# Side-chain choices in a nanobody against PatD

How can a binder satisfy charged and greasy groups that lie side by side? This largely helical site on the heterocyst frequency control protein PatD mixes arginine, lysine and glutamine with leucine and aromatic rings. Covering it means displacing water, which is favorable at nonpolar surfaces but costly for polar groups left without partners.

Target sequence: MLSKSHQQELLGWLELLKSLNLLLCADTNNFTLIQNKWYQIQDYLQIKIMTLNSDELDISQQSLFQSWQTETYRYIRLLKTDFLFYQSAKQITTKESRFLVIQQRLNEAINLTDNYLLAVLD

Starting nanobody (VHH) sequence: QLQLVESGGGLVQAGGSLRLSCTASGSTDMMGWFRQGPGKEREFVAVIDLVLRGTYYVDSVKGRFTISRDNAKNTLYLQMNSLKSEDTAVYYCAAEPEFSIIDLMYWGKGTRVTVSS

The two are predicted to dock like this:
């Protein structure tokens, strides 16, 4: 049973992640658009997600929220590292492989938030 | 304000070794080394992420460079072995403060490494 503010921030978060996923899956990868969306995601995490508290939630819901918040932070740090490896890759086959890792990690982060929302909105 | 002080650069023969140090004035979630060679863009070399407890290296230095940290001294090290002329660069210590994930990164002034053939 999330507050209205928490629900808005979680849905906004999920929309940002899905928007990045659409850009990564596009036929022509515009890296400037990808970078801009990635910066929006990092900014949103810092300002909107990591500032949420669970004080209003039941004990069991506090545990679920804090676990989700912690794991989301870890996944975004992993994505940051994945982008570093992608940008540093010089061979095309290595660069393609690093891009697939970004896509896979992002899908896992989306699933983490989807699963959390399913658990708390019921 | 996070402050970073590097040391350990110098002139070395190809095949030689150097050890860089960087001391941070406060707590960090990430520390790392970046470098900028003549006429080139700054590139990542090695990173320790203290949240993930992982170390990461650019491919060109794997097996030759080792990043490590002394947590008690807030000091980051880069052991550089089997140096090549293409490793010639200004090496910058970089760090993200604790609980900062936005592009808020502090940089040292750099230490020059010159590898002669």
């Amino acid at each position: 049973m999330l507050s209205k503010s928490h629900q808005q921030e979680l849905l906004g978060w999920l929309e940002l992640l899905k928007s990045l996923n659409l850009l990564l899956c596009a036929d022509t990868n515009n890296f400037t658009l990808i970078q801009n969306k990635w910066y929006q995601i990092q900014d949103y995490l810092q300002i909107k997600i990591m500032t949420l508290n669970s004080d209003e939630l039941d004990i069991s819901q506090q545990s679920l929220f804090q676990s989700w918040q912690t794991e989301t932070y870890r996944y975004i740090r992993l994505l940051k590292t994945d982008f570093l490896f992608y940008q540093s890759a010089k061979q095309i086959t290595t660069k393609e492989s690093r891009f697939l890792v970004i896509q896979q990690r992002l899908n896992e982060a989306i699933n983490l938030t989807d699963n959390y929302l399913l658990a708390v909105l019921d | 304000q996070l402050q970073l002080v590097e040391s350990g650069g110098g002139l070395v023969q190809a095949g030689g070794s150097l050890r860089l140090s960087c001391t941070a004035s406060g707590s960090t979630d990430m520390m790392g080394w970046f470098r900028q060679g003549p006429g080139k863009e700054r590139e990542f070399v090695a990173v320790i992420d203290l949240v993930l407890r992982g170390t990461y290296y650019v491919d060109s230095v794997k097996g030759r460079f080792t990043i490590s940290r002394d947590n008690a001294k807030n000091t980051l090290y880069l052991q550089m072995n089997s140096l090549k002329s293409e490793d010639t660069a200004v090496y910058y210590c970089a760090a993200e403060p604790e609980f900062s994930i936005i592009d808020l990164m502090y940089w040292g002034k750099g230490t020059r490494v010159t590898v002669s053939s």

Numbering runs sequentially along each chain rather than by an antibody scheme. All structures and binding changes here are computed predictions, not measurements. Each replacement is made in the working design, the best nanobody so far, and is judged against it.

## Design 1: Leu52Asp

How does Leu52Asp change affinity for the target?

Prediction: It probably lowers it sharply. Leu52 rests against target Arg74, Arg77 and Leu78, while the aspartate variant has no reliable modelled pose. Despite their charge, these arginines seem to offer position 52 their hydrocarbon stems. Leucine stays.

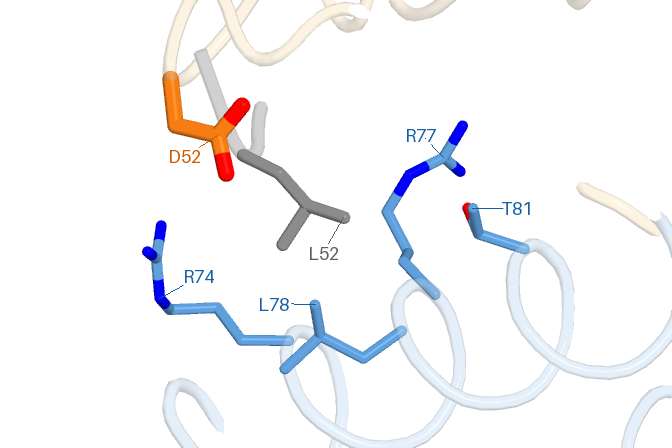
Leu52Asp laid onto the earlier pose, with the old side chain gray, the new one orange, and target Arg74, Arg77, Leu78 and Thr81 blue. These views use one predicted model apiece and draw its polar contacts as dashes; a bond that most other predictions lack is treated as absent in the text.

## Design 2: Asp103Glu

Is Asp103Glu a replacement you would regret ordering?

Prediction: Not really; binding looks unchanged. Asp103 lies against target Tyr39, whereas glutamate finds no lasting partner, suggesting that this contact contributes little. Aspartate is retained.

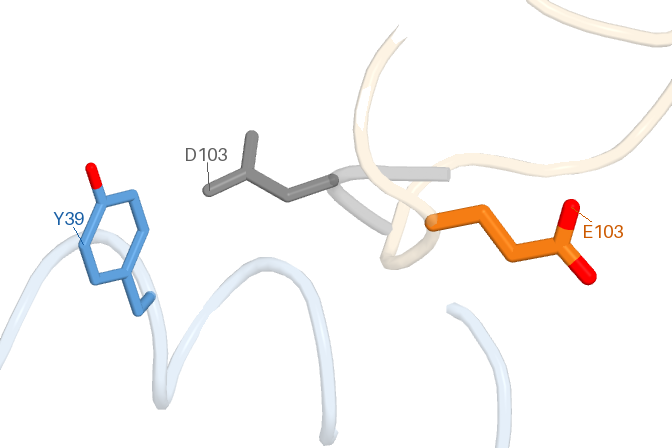
Asp103Glu with target Tyr39.

## Design 3: Ile102Thr

After Ile102Thr, does the nanobody bind more or less avidly?

Prediction: Apparently neither. Ile102 sits against target Asp43 and Gln46; the smaller threonine only grazes Gln42 and Gln46. Binder Ile101 gains contact with target Arg77, perhaps compensating. The working design is unchanged.

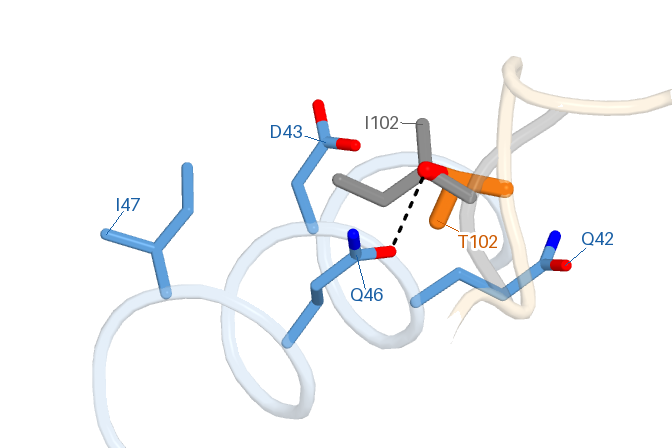
Ile102Thr with target Gln42, Asp43, Gln46 and Ile47.

## Design 4: Asp29Trp

How does Asp29Trp compare with the working design?

Prediction: It probably underperforms. Asp29 hydrogen-bonds to target Tyr73, and the tryptophan variant cannot be placed with confidence. Lost bonding, lost charge or added bulk could be responsible. Aspartate stays.

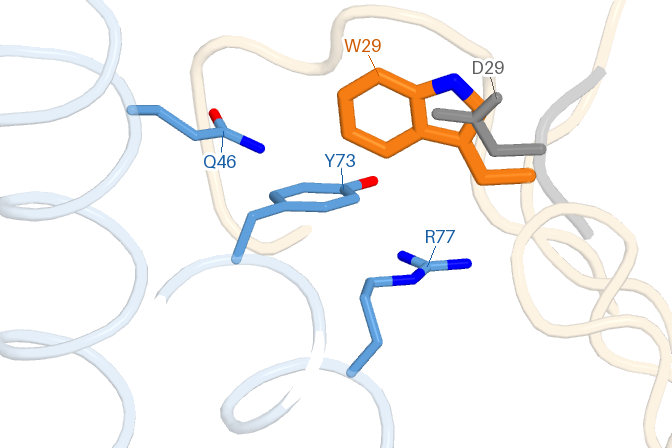
Asp29Trp with target Gln46, Tyr73 and Arg77.

## Design 5: Ser100Val

Does Ser100Val do anything to binding at all?

Prediction: Yes, it greatly strengthens modelled binding and is carried forward. Serine brushes target Gln46 and Arg77, and valine only Gln46, so direct contact explains little. Branched valine may instead reshape its loop, CDR3.

Elsewhere, binder Asp103 gains a hydrogen bond to target Gln42, and binder Val47 meets target Leu84. Binder Asp29 trades its bond to target Tyr73 for a backbone bond to Arg77. Binder Glu96 loses its salt bridge to target Arg77, and binder Ile102 leaves target Gln46.

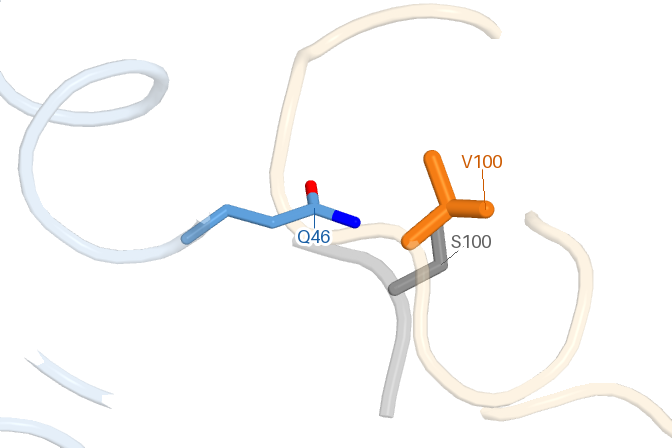
Ser100Val with target Gln46.

## Design 6: Asp103Thr

Weaker or stronger: the binder with Asp103Thr?

Prediction: Much weaker. Asp103 now hydrogen-bonds to target Gln42 through both backbone and side chain, and forms a salt bridge with target Lys80. Threonine yields no dependable pose, suggesting that the charge matters in this arrangement. Aspartate remains.

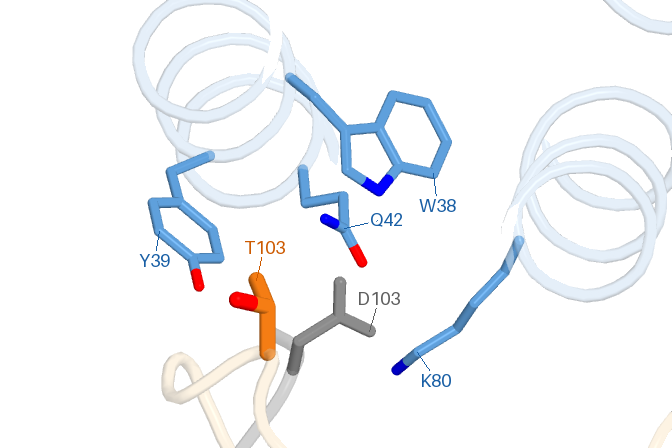
Asp103Thr with target Trp38, Tyr39, Gln42 and Lys80.

## Design 7: Val100Leu

How does Val100Leu change affinity?

Prediction: It probably lowers it steeply. Val100 only skims target Gln46, yet leucine leaves the complex uncertain. Since valine beats both serine and leucine, branching next to the backbone may count for more than greasiness. Valine stays.

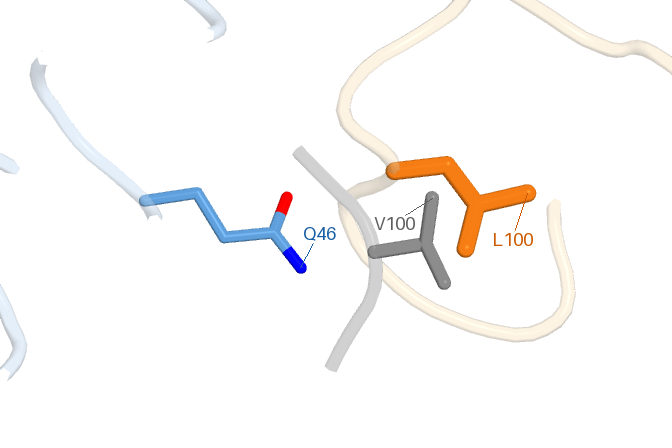
Val100Leu with target Gln46.

## Design 8: Tyr56Met

Would you regret ordering Tyr56Met?

Prediction: Probably; expected binding is far worse. Tyr56 lies against target Thr81 and Phe85, and methionine gives no convincing pose. A flexible chain is likely a poor substitute for a flat ring here. Tyrosine is kept.

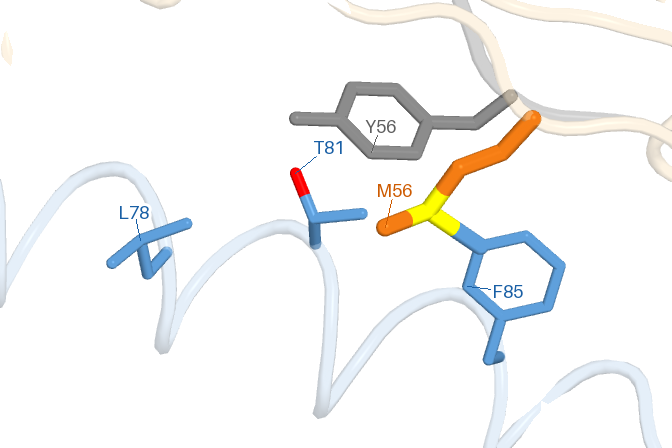
Tyr56Met with target Leu78, Thr81 and Phe85.

## Design 9: Asp49Ser

After Asp49Ser, does the nanobody bind more or less avidly?

Prediction: Far less avidly, it seems. Asp49 forms a salt bridge with target Arg77. Neutral serine cannot, which plausibly explains why no trustworthy pose emerges. Aspartate stays.

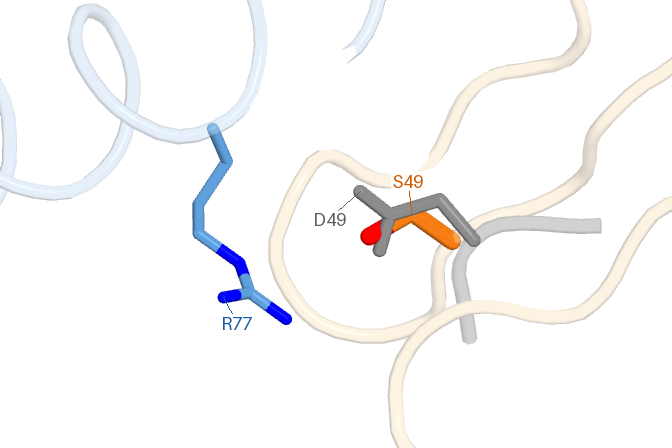
Asp49Ser with target Arg77.

## Design 10: Phe99Gly

How does Phe99Gly fare against the working design?

Prediction: It probably outperforms it, and takes its place. Both residues merely brush target Gln46, so the contacts do not explain the gain. Glycine may let the loop turn with less strain.

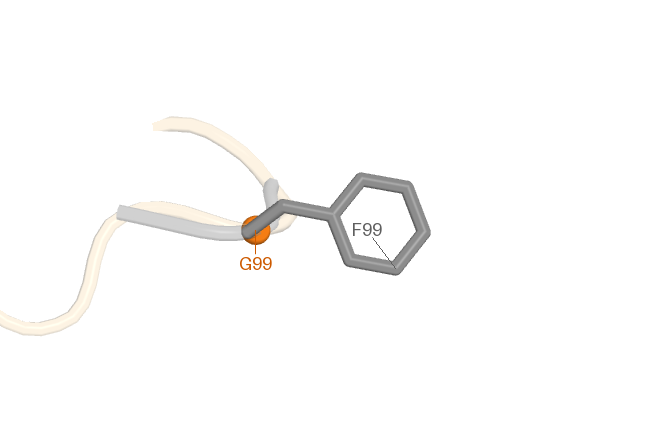
Phe99Gly, with no target residue close enough to draw.

## Design 11: Asp29Gln

Does Asp29Gln affect binding at all?

Prediction: Yes, it weakens computed binding and is dropped. Asp29's backbone bond to target Arg77 gives way to glancing contact with Tyr73 and Arg77. Binder Val51 and Glu96 gain contacts, but binder Ile101 and Asp103 lose some with target Gln42 and Lys80. Removing the charge may shift the wider interface.

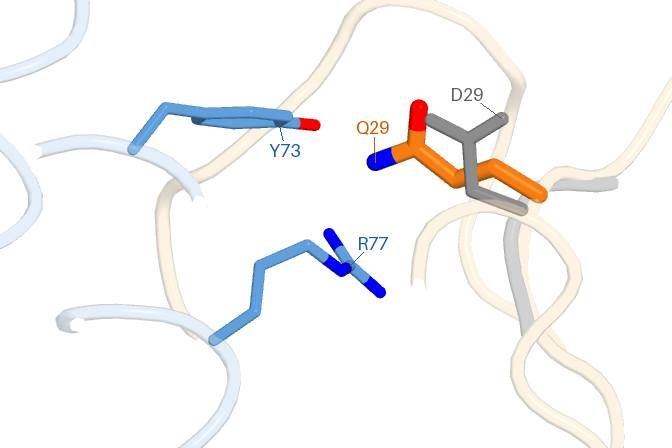
Asp29Gln with target Tyr73 and Arg77.

## Design 12: Ile101Asn

Weaker or stronger: the binder with Ile101Asn?

Prediction: Far weaker. Ile101 nestles among target Gln42, Leu45, Gln46 and Tyr73, its backbone bonding to Gln46 and Lys80. Asparagine produces no credible pose, probably because its amide suits this niche less than hydrocarbon does. Isoleucine remains.

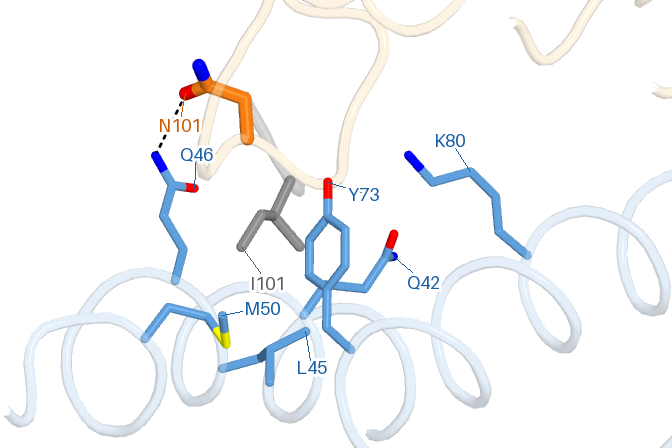
Ile101Asn with target Gln42, Leu45, Gln46, Met50, Tyr73 and Lys80.

## Design 13: Tyr56Met

With binder Gly99 in place, how does Tyr56Met change affinity?

Prediction: It probably lowers it sharply again. Without the ring against target Thr81 and Phe85, the pose is once more uncertain. The altered loop apparently cannot compensate, and tyrosine stays.

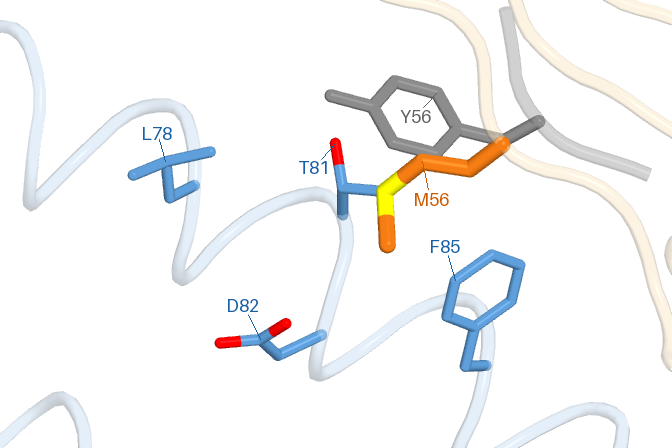
Tyr56Met with target Leu78, Thr81, Asp82 and Phe85.

## Design 14: Asp29Arg

Is Asp29Arg an order you would regret?

Prediction: Probably; modelled binding gets much worse. Asp29's backbone bonds to target Arg77, while the arginine variant cannot be reliably placed. Neutral tryptophan and glutamine cost less than this charge reversal, suggesting an electrostatic preference near Arg77. Aspartate is kept.

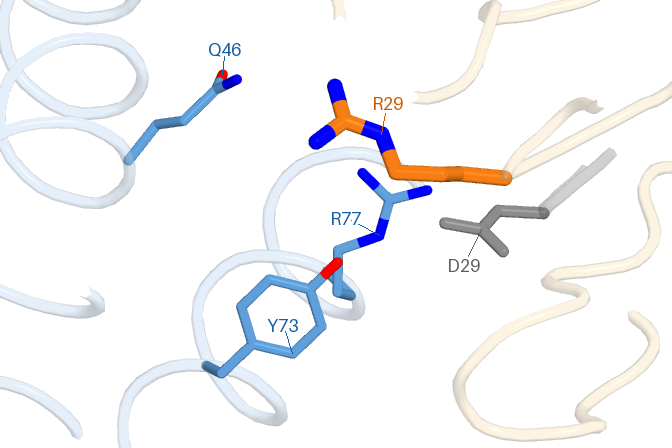
Asp29Arg with target Gln46, Tyr73 and Arg77.

## Design 15: Asp49Glu

After Asp49Glu, is binding more or less avid?

Prediction: Much less, it seems. Glutamate keeps the salt bridge and also presses against target Arg77. Although binder Val51 and Glu96 gain contacts, binder Asp29 loses its bond to that arginine, and binder Ile102 leaves target Gln42 and Asp43. The extra methylene may push the partners out of register. Aspartate stays.

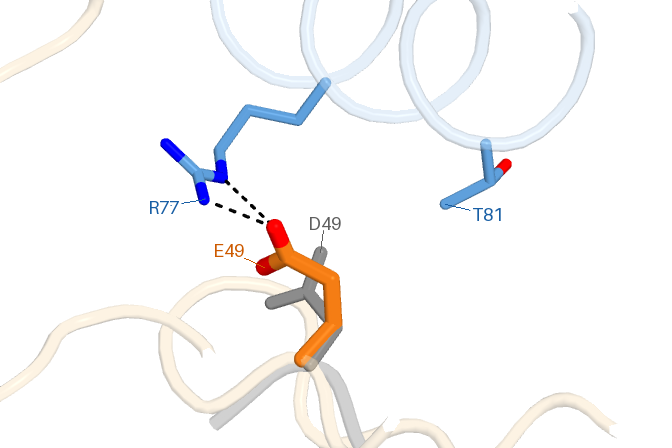
Asp49Glu with target Arg77 and Thr81.

## Design 16: Asp49Tyr

How does Asp49Tyr compare with the working design?

Prediction: It probably falls far short, and is set aside. A bulky, neutral ring replaces the acid paired with target Arg77, and no dependable pose results. Taken with serine and glutamate, this suggests that both charge and length matter.

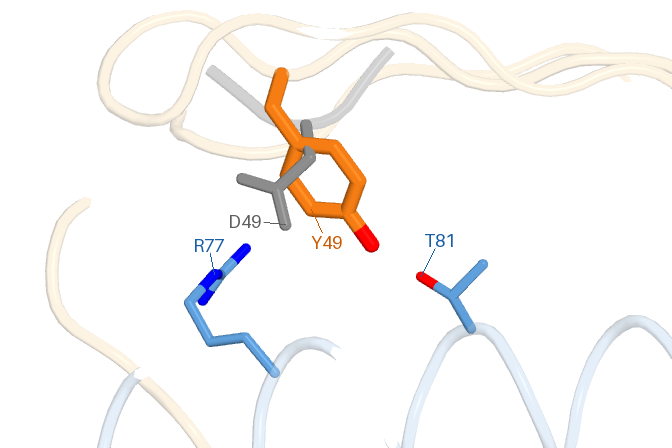
Asp49Tyr laid onto the earlier pose, with target Arg77 and Thr81.

## Design 17: Met105Trp

Does Met105Trp do anything to binding?

Prediction: Yes, it strengthens expected binding and joins the working design. Methionine has no consistent target contact, and tryptophan only grazes target Leu84. The benefit may be indirect: binder Val51 meets target Tyr73, the backbone of binder Ile101 bonds to target Gln42, and binder Asp103 hydrogen-bonds to target Trp38.

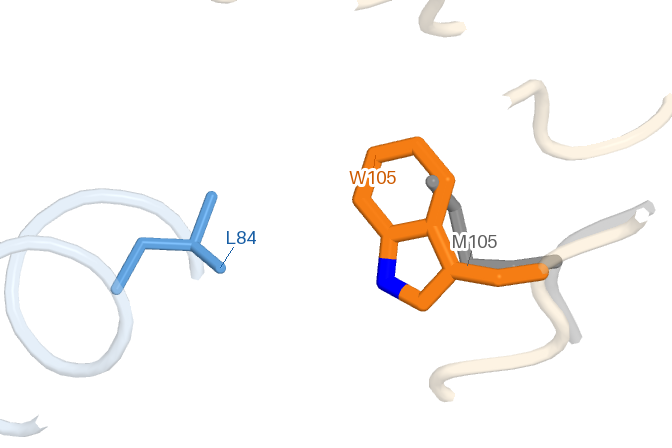
Met105Trp with target Leu84.

## Design 18: Ile101Thr

Weaker or stronger: the binder with Ile101Thr?

Prediction: Much weaker. Threonine still touches target Leu45, keeps backbone bonds to Gln46 and Lys80, and makes side-chain bonds to Gln46 and the backbone of Gln42. However, packing against target Gln42, Gln46 and Tyr73 disappears, as does binder Asp103's bond to Gln42. Polar bonds apparently cannot repay the lost packing. Isoleucine stays.

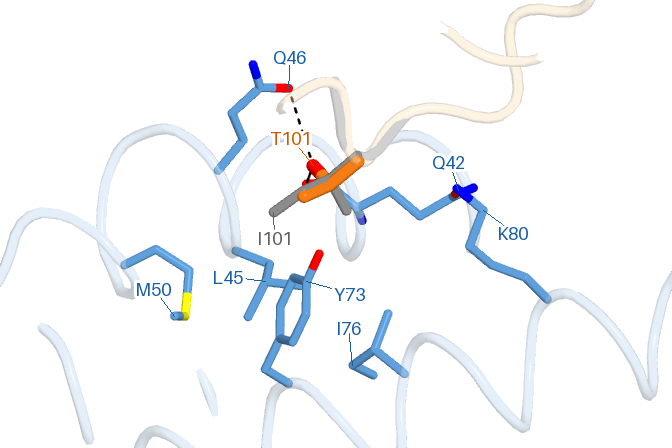
Ile101Thr with target Gln42, Leu45, Gln46, Tyr73 and Lys80.

## Design 19: Ile101Asp

How does Ile101Asp change affinity?

Prediction: It probably lowers it greatly. Isoleucine fits among target Gln42, Leu45, Gln46 and Tyr73, whereas aspartate gives no reliable pose. Stripping water from a charge in this niche is likely costly. Isoleucine is retained.

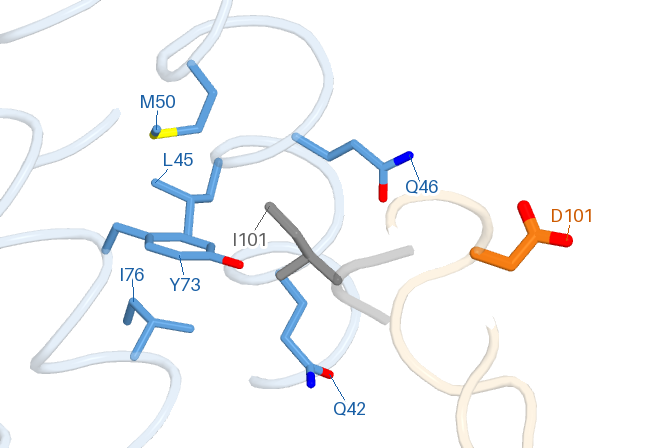
Ile101Asp with target Gln42, Leu45, Gln46, Met50, Tyr73 and Ile76.

## What PatD wants from a binder

The best design is Ser100Val + Phe99Gly + Met105Trp, which has a confidently modelled interface and is predicted to bind far better than the start.

Final sequence: QLQLVESGGGLVQAGGSLRLSCTASGSTDMMGWFRQGPGKEREFVAVIDLVLRGTYYVDSVKGRFTISRDNAKNTLYLQMNSLKSEDTAVYYCAAEPEGVIIDLWYWGKGTRVTVSS

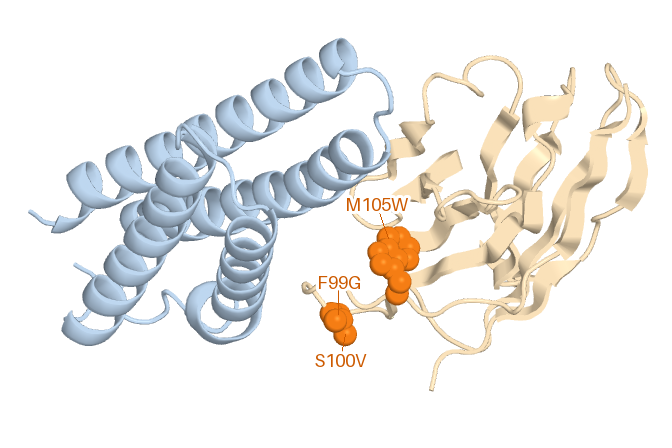
The final complex, with the target pale blue, the binder pale orange and side chains that differ from the start as orange spheres.

The predictions favor nonpolar packing from binder Ile101 against target Leu45 and Tyr73, from binder Leu52 along target Arg74, Arg77 and Leu78, and from the ring of binder Tyr56 against target Thr81 and Phe85. They also favor short acids: binder Asp49 and Asp29 at target Arg77, and binder Asp103 at target Trp38, Gln42 and Lys80. Binder Asp59 and Glu96 pair with target Arg98 and Lys80, respectively, though their importance is untested.

In the binder's CDR3, the predictions prefer flexible Gly99, compact Val100 and aromatic Trp105, despite little direct contact. Position 102 tolerates threonine, at least in the starting design. The predictions argue against polar residues at 101, aspartate at 52, methionine at 56, leucine at 100, a longer acid at 49, and giving up the negative charge at 29, 49 or 103.